Designing a nanobody against a Massilia DUF2591 protein

The site on this DUF2591 domain-containing protein from Massilia poses a mixed chemical problem. Its strands expose valine, alanine and phenylalanine among polar groups, while the neighboring loops carry charged side chains. A nanobody has to cover the nonpolar surface without leaving buried polar atoms short of partners. All structures and outcomes here come from computation, not from experiment.

Target sequence: MSARVQVVDLTGADLDYWVARARGTPAEHLRIETVPRTDNRICVNASGPIPARFDPSTNWAIGGPIIERERIHVAPISRRESLGDLAGKWTACIHAAPVRPAVQFGESALAAAMRAYVASVYGATVGAAP

Starting nanobody: QVQLQESGGGLVQAGGSLRLSCAASGSDFYIVIVDWDRQAPGKQRELVATIAVGGYINYADSVKGRFTISRDNAKNTVYLQMNSLKPEDTAVYYCNALVVSPRRGFRDYWGQGTQVTVSS

Modelled complex:
Amino acid sequence: MSARVQVVDLTGADLDYWVARARGTPAEHLRIETVPRTDNRICVNASGPIPARFDPSTNWAIGGPIIERERIHVAPISRRESLGDLAGKWTACIHAAPVRPAVQFGESALAAAMRAYVASVYGATVGAAP
Amino acid sequence: QVQLQESGGGLVQAGGSLRLSCAASGSDFYIVIVDWDRQAPGKQRELVATIAVGGYINYADSVKGRFTISRDNAKNTVYLQMNSLKPEDTAVYYCNALVVSPRRGFRDYWGQGTQVTVSS
């Protein structure tokens, strides 16, 4: 069995990696690096003359333009006892052809939106990030 | 606009079963979350079950193991299978849904309710 990762489970650098891939950045221009003296993994885009951290799932300056360009619907989920794990979270949707609406959830508006974007391009699963 | 229509309520003896349906109609929408709530006479409305995209399902403790929520995307219908019914399950059952559409974004809709009566 080949291992696939559910888009709903993507976080941090892994989510950021697949956002870059969804935007068309070739895999050979992307790296996952560990920040020195920490356990933090980051996605680095080396397409330009200076490699740069790519963090759309946690950085509005990077993720906001993607939301705008792709016309992603983003909304908070109202607190309800019925939602359990979804209480206080966010939902996002992109109505991109050719697939059905990509609806995702996340701990933040950016996380939900970036998951929806990845799902709109690749569907519910992706491969492992490097 | 989306409209929700509940059906499948009725009178049943304790230990029996009923299947409720919540059918959504309208154009150009996608169901994100469906809740089944119930309200018995003199009591506050309570959540019974939730189903959401991505395989999320949750139940109230009072119905776990007896009730099953499911979804038929082709029919835009959510079901509540109620087994091993007890008199305390007597209530009006309501569905409500969070949907999304290209024109209106995310919106909540409510059904009118269906009566379930469980006799001893």

Numbering runs sequentially along each chain and follows no antibody scheme. Every replacement is in the nanobody, and each variant is built from and compared with the incumbent, the best design so far.

1. Changing tyrosine 30 to glutamate and aspartate 35 to threonine in CDR1, with serine 101 to histidine and glycine 105 to asparagine in CDR3, is predicted to diminish binding sharply. In the starting design, Tyr30 lies against target Pro101 and Val103, and Asp35 forms a salt bridge to target Arg80. The variant cannot be placed reliably, so loss of the ring and loss of the charge pair are only candidate causes.

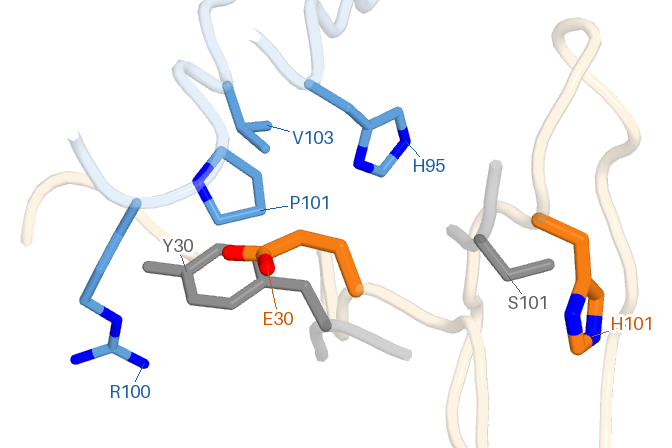
Tyrosine 30 to glutamate and serine 101 to histidine, overlaid on the earlier pose, with old side chains gray, new ones orange, and target His95, Arg100, Pro101 and Val103 blue. Each close-up shows one of several predicted models, with close polar atoms joined by dashes; the text follows the consensus of the predictions, so the two can differ.

2. With proline 102 to arginine in CDR3, predicted affinity is higher, and this variant becomes the incumbent. Both side chains rest on target His95, while binder Asp35 loses its hydrogen bond to target Ser82 and binder Val100 leaves His95. The contacts do not explain the gain, though removing proline may relax the loop.

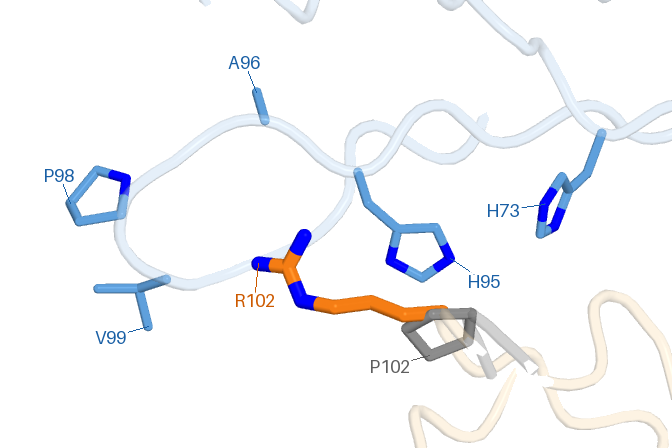
Proline 102 to arginine, beside target His73, His95 and Ala96.

3. Changing glycine 54 to leucine in CDR2 is predicted to boost binding. Glycine makes no lasting contact, whereas leucine reaches target Val8, Gln104 and Phe105, plausibly burying more nonpolar surface. Binder Tyr56 also gains contact with that phenylalanine while losing a hydrogen bond, and Arg102 bonds to the backbone of target His95. Leu54 is carried forward.

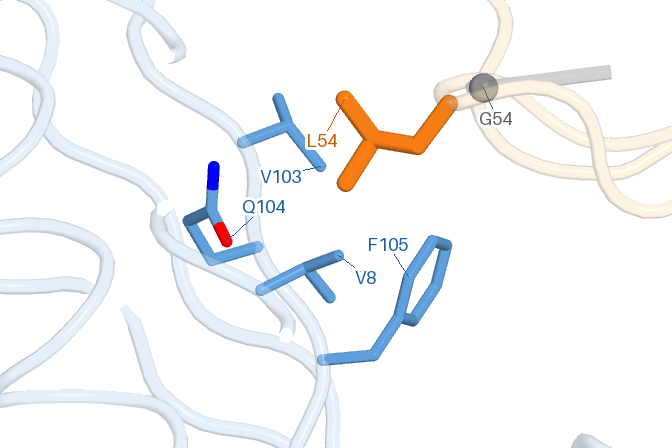
Glycine 54 to leucine, with target Val8, Gln104 and Phe105.

4. This variant changes valine 32 to leucine and isoleucine 33 to methionine in CDR1, tyrosine 56 to tryptophan in CDR2, and leucine 98 to glutamate in CDR3. Predicted affinity is far lower, and no dependable complex emerges. The incumbent's Val32, Ile33 and Tyr56 all meet target Phe105, so reshaping them together may crowd that cluster.

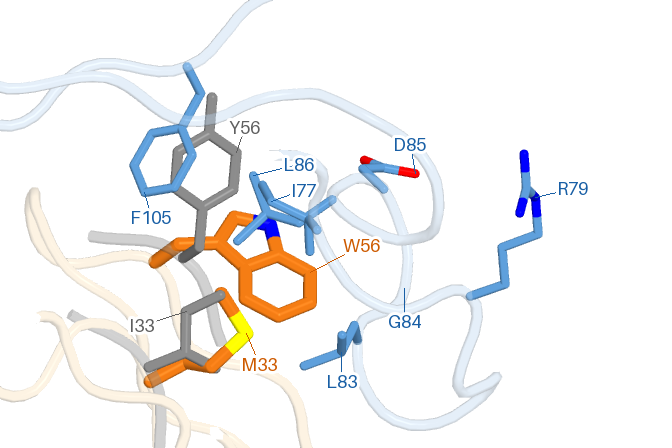
Tyrosine 56 to tryptophan and isoleucine 33 to methionine, near target Ile77, Asp85, Leu86 and Phe105.

5. After the CDR3 replacement of phenylalanine 106 to glycine, predicted binding is greatly reduced. The ring spans two target strands, covering His73 through Ala75 and Thr91 through Cys93. Glycine has nothing to fill that space, and the nanobody's placement becomes uncertain, suggesting that the ring is an anchor.

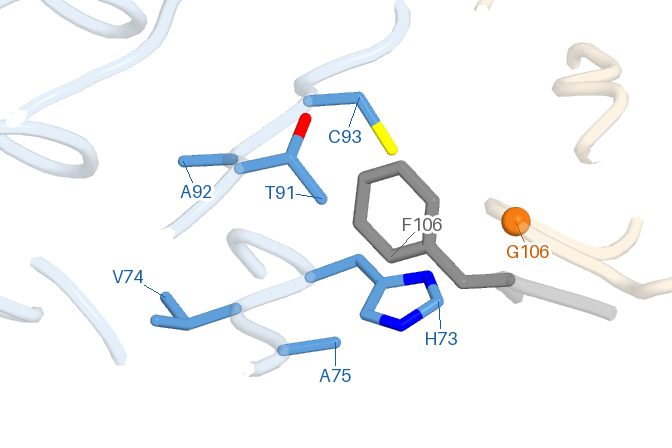
Phenylalanine 106 to glycine, with target His73 through Ala75 and Thr91 through Cys93.

6. Valine 32 to leucine is combined with threonine 50 to tryptophan and asparagine 58 to histidine in CDR2, and asparagine 96 to tryptophan in CDR3. Predicted affinity decreases steeply. In the incumbent, Thr50 touches target Leu83 and Asn96 touches target Arg80. The tryptophans may be too bulky beside this loop, but there is no reliable structure to check.

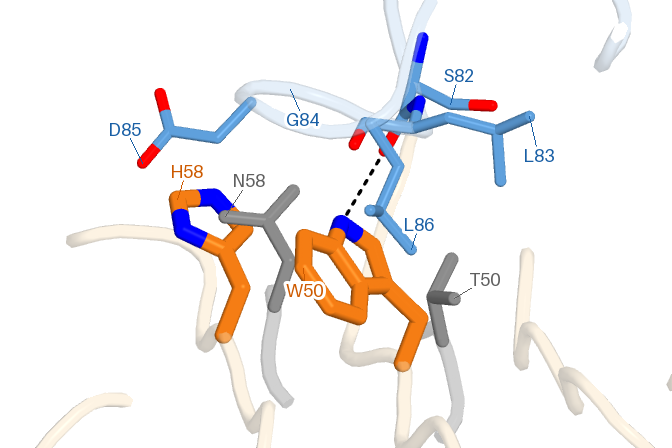
Threonine 50 to tryptophan and asparagine 58 to histidine, beside target Ser82 through Leu86.

7. When leucine 54 to isoleucine joins the CDR3 replacements leucine 98 to glutamine, serine 101 to proline and aspartate 108 to tyrosine, predicted affinity is much lower. The incumbent has a backbone hydrogen bond from Ser101 to target His95 and a salt bridge from Asp108 to target Arg79. Proline could disturb the loop, though with the binding mode unresolved no replacement can be singled out.

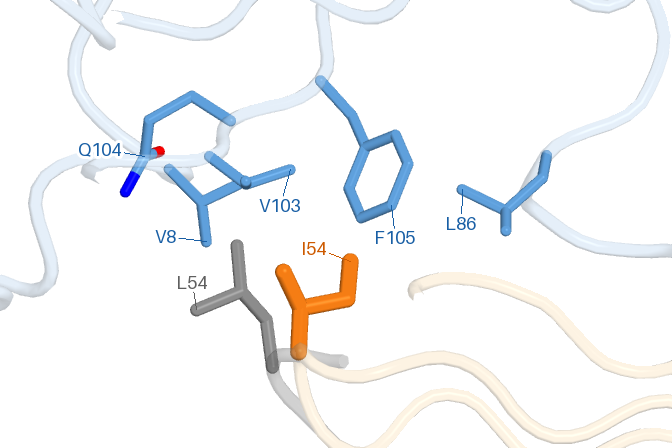
Leucine 54 to isoleucine, overlaid on the earlier pose, with target Val8, Gln104 and Phe105.

8. Together, tyrosine 30 to phenylalanine, isoleucine 33 to valine, aspartate 35 to histidine and tyrosine 56 to methionine are predicted to diminish binding strongly. The nanobody shifts and its contacts thin out: position 30 loses target Arg100, position 33 loses target Ile77 and Leu86, and position 56 loses target Asp85. The salt bridges to target Arg79 and Arg80 also disappear. These losses probably add up.

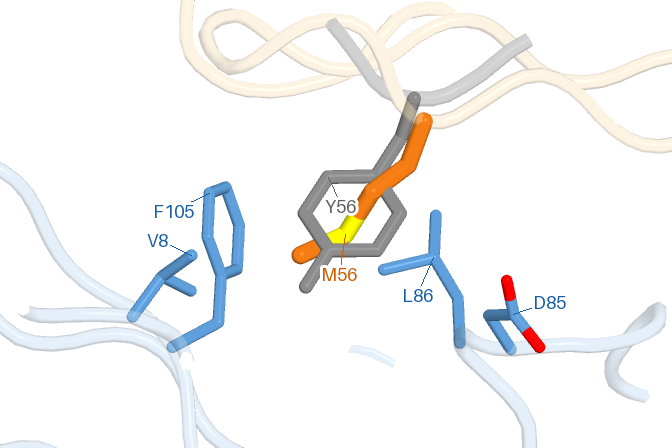
Tyrosine 56 to methionine, near target Asp85, Leu86 and Phe105.

9. Here valine 53 to alanine in CDR2 accompanies leucine 98 to arginine, serine 101 to threonine and arginine 102 to proline. Predicted binding is severely reduced, with no trustworthy placement. Alanine would offer less surface than Val53 to target Val103 and Phe105. Leu98 lies near target Arg79, so an arginine there might also be repelled.

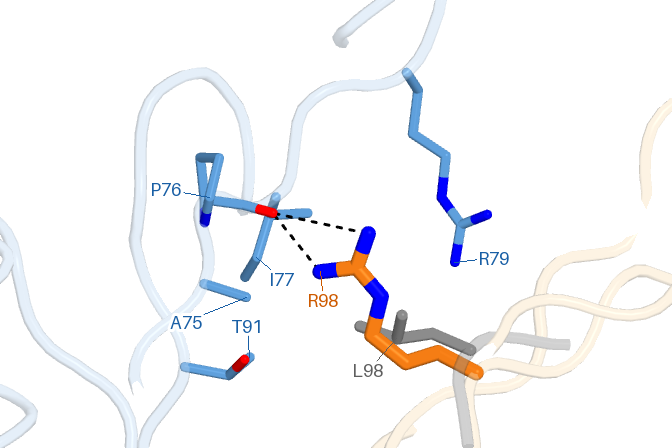
Leucine 98 to arginine, with target Ile77, Arg79 and Thr91.

10. With isoleucine 33 to tyrosine, threonine 50 to isoleucine, arginine 102 to serine and glycine 105 to serine, predicted affinity decreases greatly. Binder Ile33 fits among target Ile77, Leu86 and Phe105, where tyrosine may be too large. The variant's orientation is unsettled, and the other replacements may also contribute.

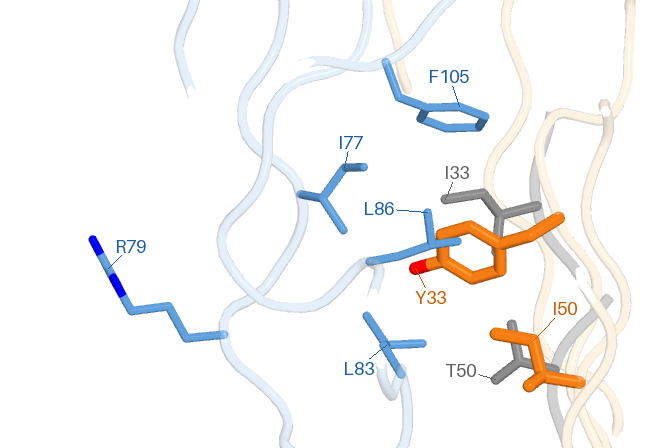
Isoleucine 33 to tyrosine and threonine 50 to isoleucine, near target Ile77, Leu83, Leu86 and Phe105.

11. Isoleucine 31 to leucine in CDR1 comes with arginine 104 to glutamate, phenylalanine 106 to tyrosine and aspartate 108 to histidine in CDR3. Predicted binding is improved, and all four are kept. Tyr106 preserves the ring's contacts and adds hydrogen bonds to target Thr91 and the backbone of Ala92 and Cys93. Positions 31 and 104 have no persistent contact before or after, and binder positions 35 and 108 lose their salt bridges to target Arg79. A hydroxyl that satisfies polar groups along the strand is an attractive explanation, but it is not tested alone.

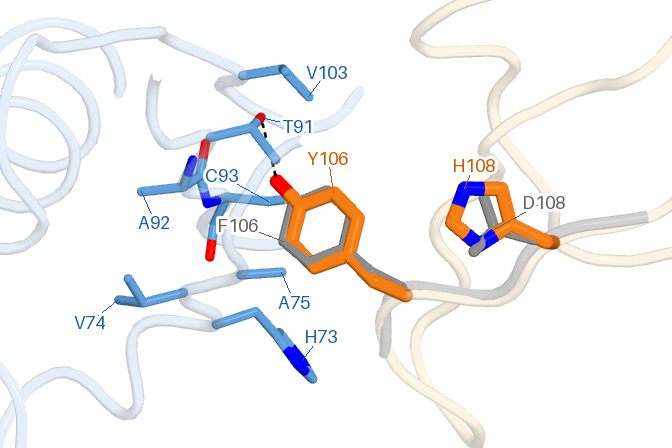
Phenylalanine 106 to tyrosine and aspartate 108 to histidine, with target His73, Thr91, Ala92 and Cys93.

12. For glycine 105 to leucine in CDR3, predicted affinity is far lower than the new incumbent's. Glycine only grazes target His73, and leucine finds no steady partner, while framework Leu47 loses target Leu83. Such small contact changes explain little; the loop may need glycine's flexibility beside binder Tyr106.

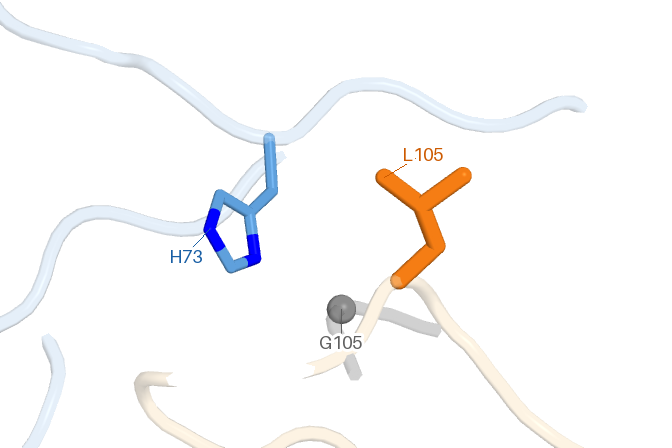
Glycine 105 to leucine, beside target His73.

13. Combining threonine 50 to leucine, valine 53 to asparagine, asparagine 58 to threonine and arginine 102 to tryptophan is predicted to diminish binding greatly. Asparagine would put a polar amide where Val53 meets target Val103 and Phe105, and tryptophan would bring a rigid ring toward target His95. Without a credible model of the complex, the cause stays open.

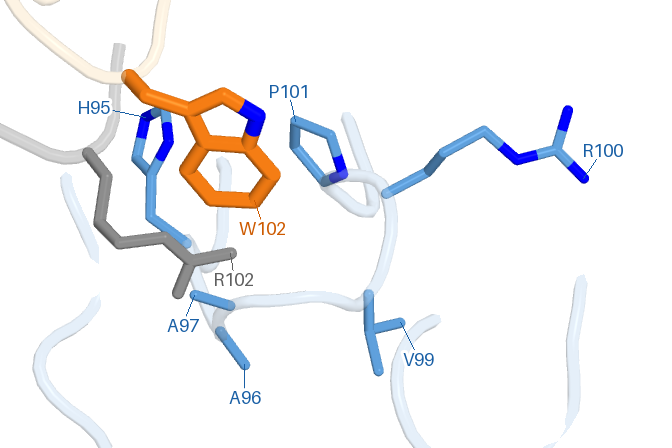
Arginine 102 to tryptophan, near target His95, Ala96 and Ala97.

14. On changing alanine 52 to leucine in CDR2, predicted affinity decreases sharply. Alanine just brushes target Leu86 and Phe105, and leucine presses against both. However, binder Tyr56 loses those same partners, although it gains a hydrogen bond to target Asp85, and binder Asn58 loses target Leu83. The larger side chain seems to displace its neighbors.

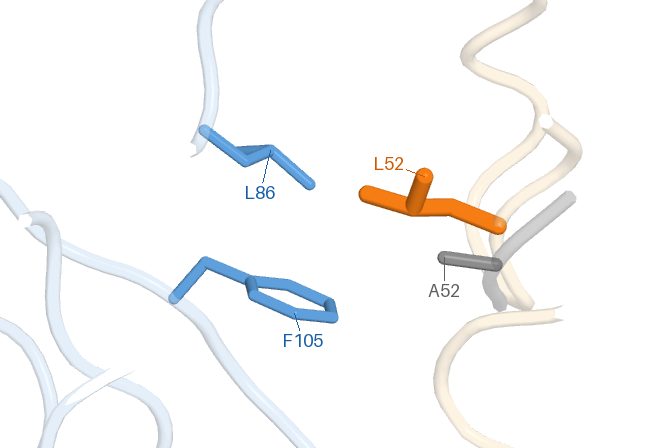
Alanine 52 to leucine, with target Leu86 and Phe105.

15. Glycine 105 to phenylalanine leaves predicted binding much reduced. The ring does settle on target His73, but Arg102 loses target His95 and Tyr106 loses target Val74. As with leucine, a side chain here may distort CDR3, at a cost the new contact cannot repay.

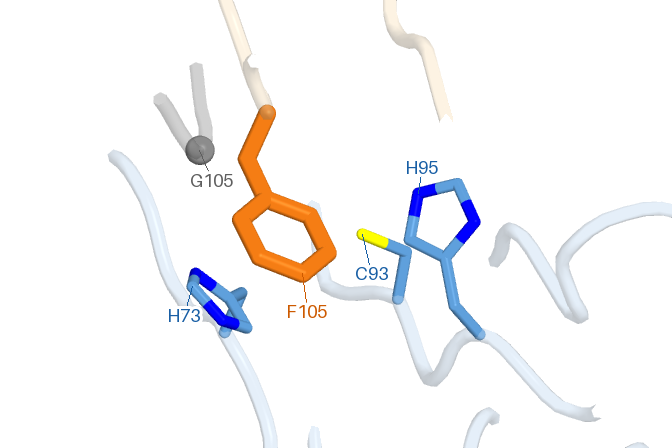
Glycine 105 to phenylalanine, near target His73, Cys93 and His95.

16. With alanine 52 to glycine, predicted affinity is much lower. Only the light contact with target Leu86 and Phe105 disappears, which hardly accounts for so large an effect. Taken with the leucine result, this suggests that a methyl group steadies CDR2 without crowding it.

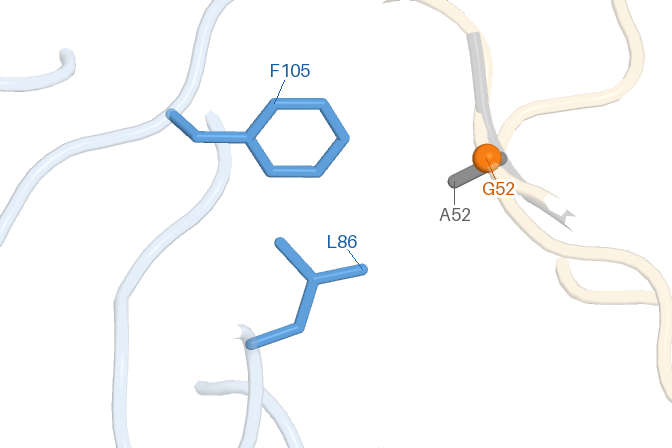
Alanine 52 to glycine, beside target Leu86 and Phe105.

17. Changing tyrosine 30 to lysine in CDR1 is predicted to diminish binding severely, and no well-defined complex results. The tyrosine lies against target Arg100, Pro101 and Val103. Lysine lacks its flat face and would put a positive charge near that arginine, either of which could matter.

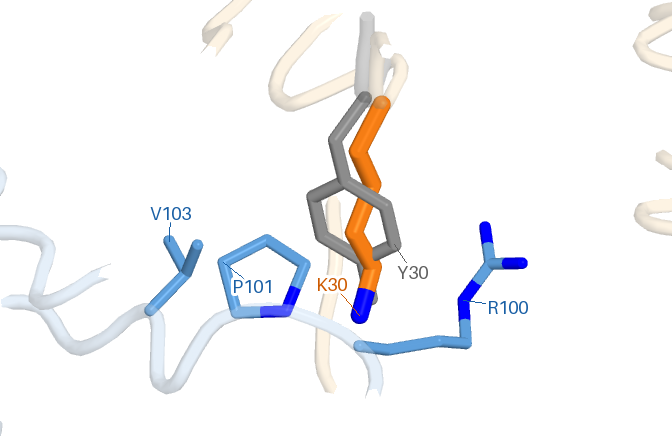
Tyrosine 30 to lysine, overlaid on the earlier pose, with target Arg100, Pro101 and Val103.

The best design overall is variant 11, which carries Leu31, Leu54, Arg102, Glu104, Tyr106 and His108. Its interface is confidently modelled, and its predicted affinity is far higher than that of the starting nanobody.

Final sequence: QVQLQESGGGLVQAGGSLRLSCAASGSDFYLVIVDWDRQAPGKQRELVATIAVLGYINYADSVKGRFTISRDNAKNTVYLQMNSLKPEDTAVYYCNALVVSRREGYRHYWGQGTQVTVSS

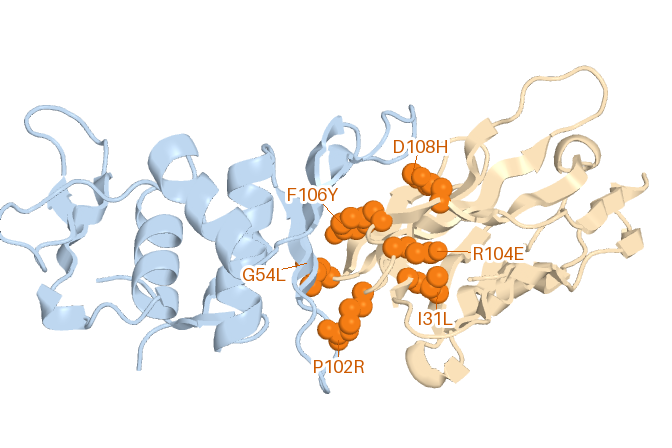
The whole final complex, with the target pale blue, the nanobody pale orange, and side chains that differ from the start as orange spheres.

The predictions favor a binder that covers two patches. At binder position 106, an aromatic ring spans the target strands bearing His73 and Thr91, and tyrosine also supplies hydrogen bonds there. Around target Phe105, the favored arrangement is a largely nonpolar cluster of binder Val32, Ile33, Val53, Leu54 and Tyr56, of which only Leu54 is tested alone. Flanking these patches, the predictions prefer tyrosine at binder position 30, against target Pro101, and arginine over proline at 102, against target His95.

They also favor keeping the binder's small residues as they are, with alanine at 52 and glycine at 105, whereas the salt bridges to target Arg79 appear dispensable. The replacements to avoid are those that strip away an anchoring ring, put a charge at position 30, or add bulk at the expense of a neighbor's contacts.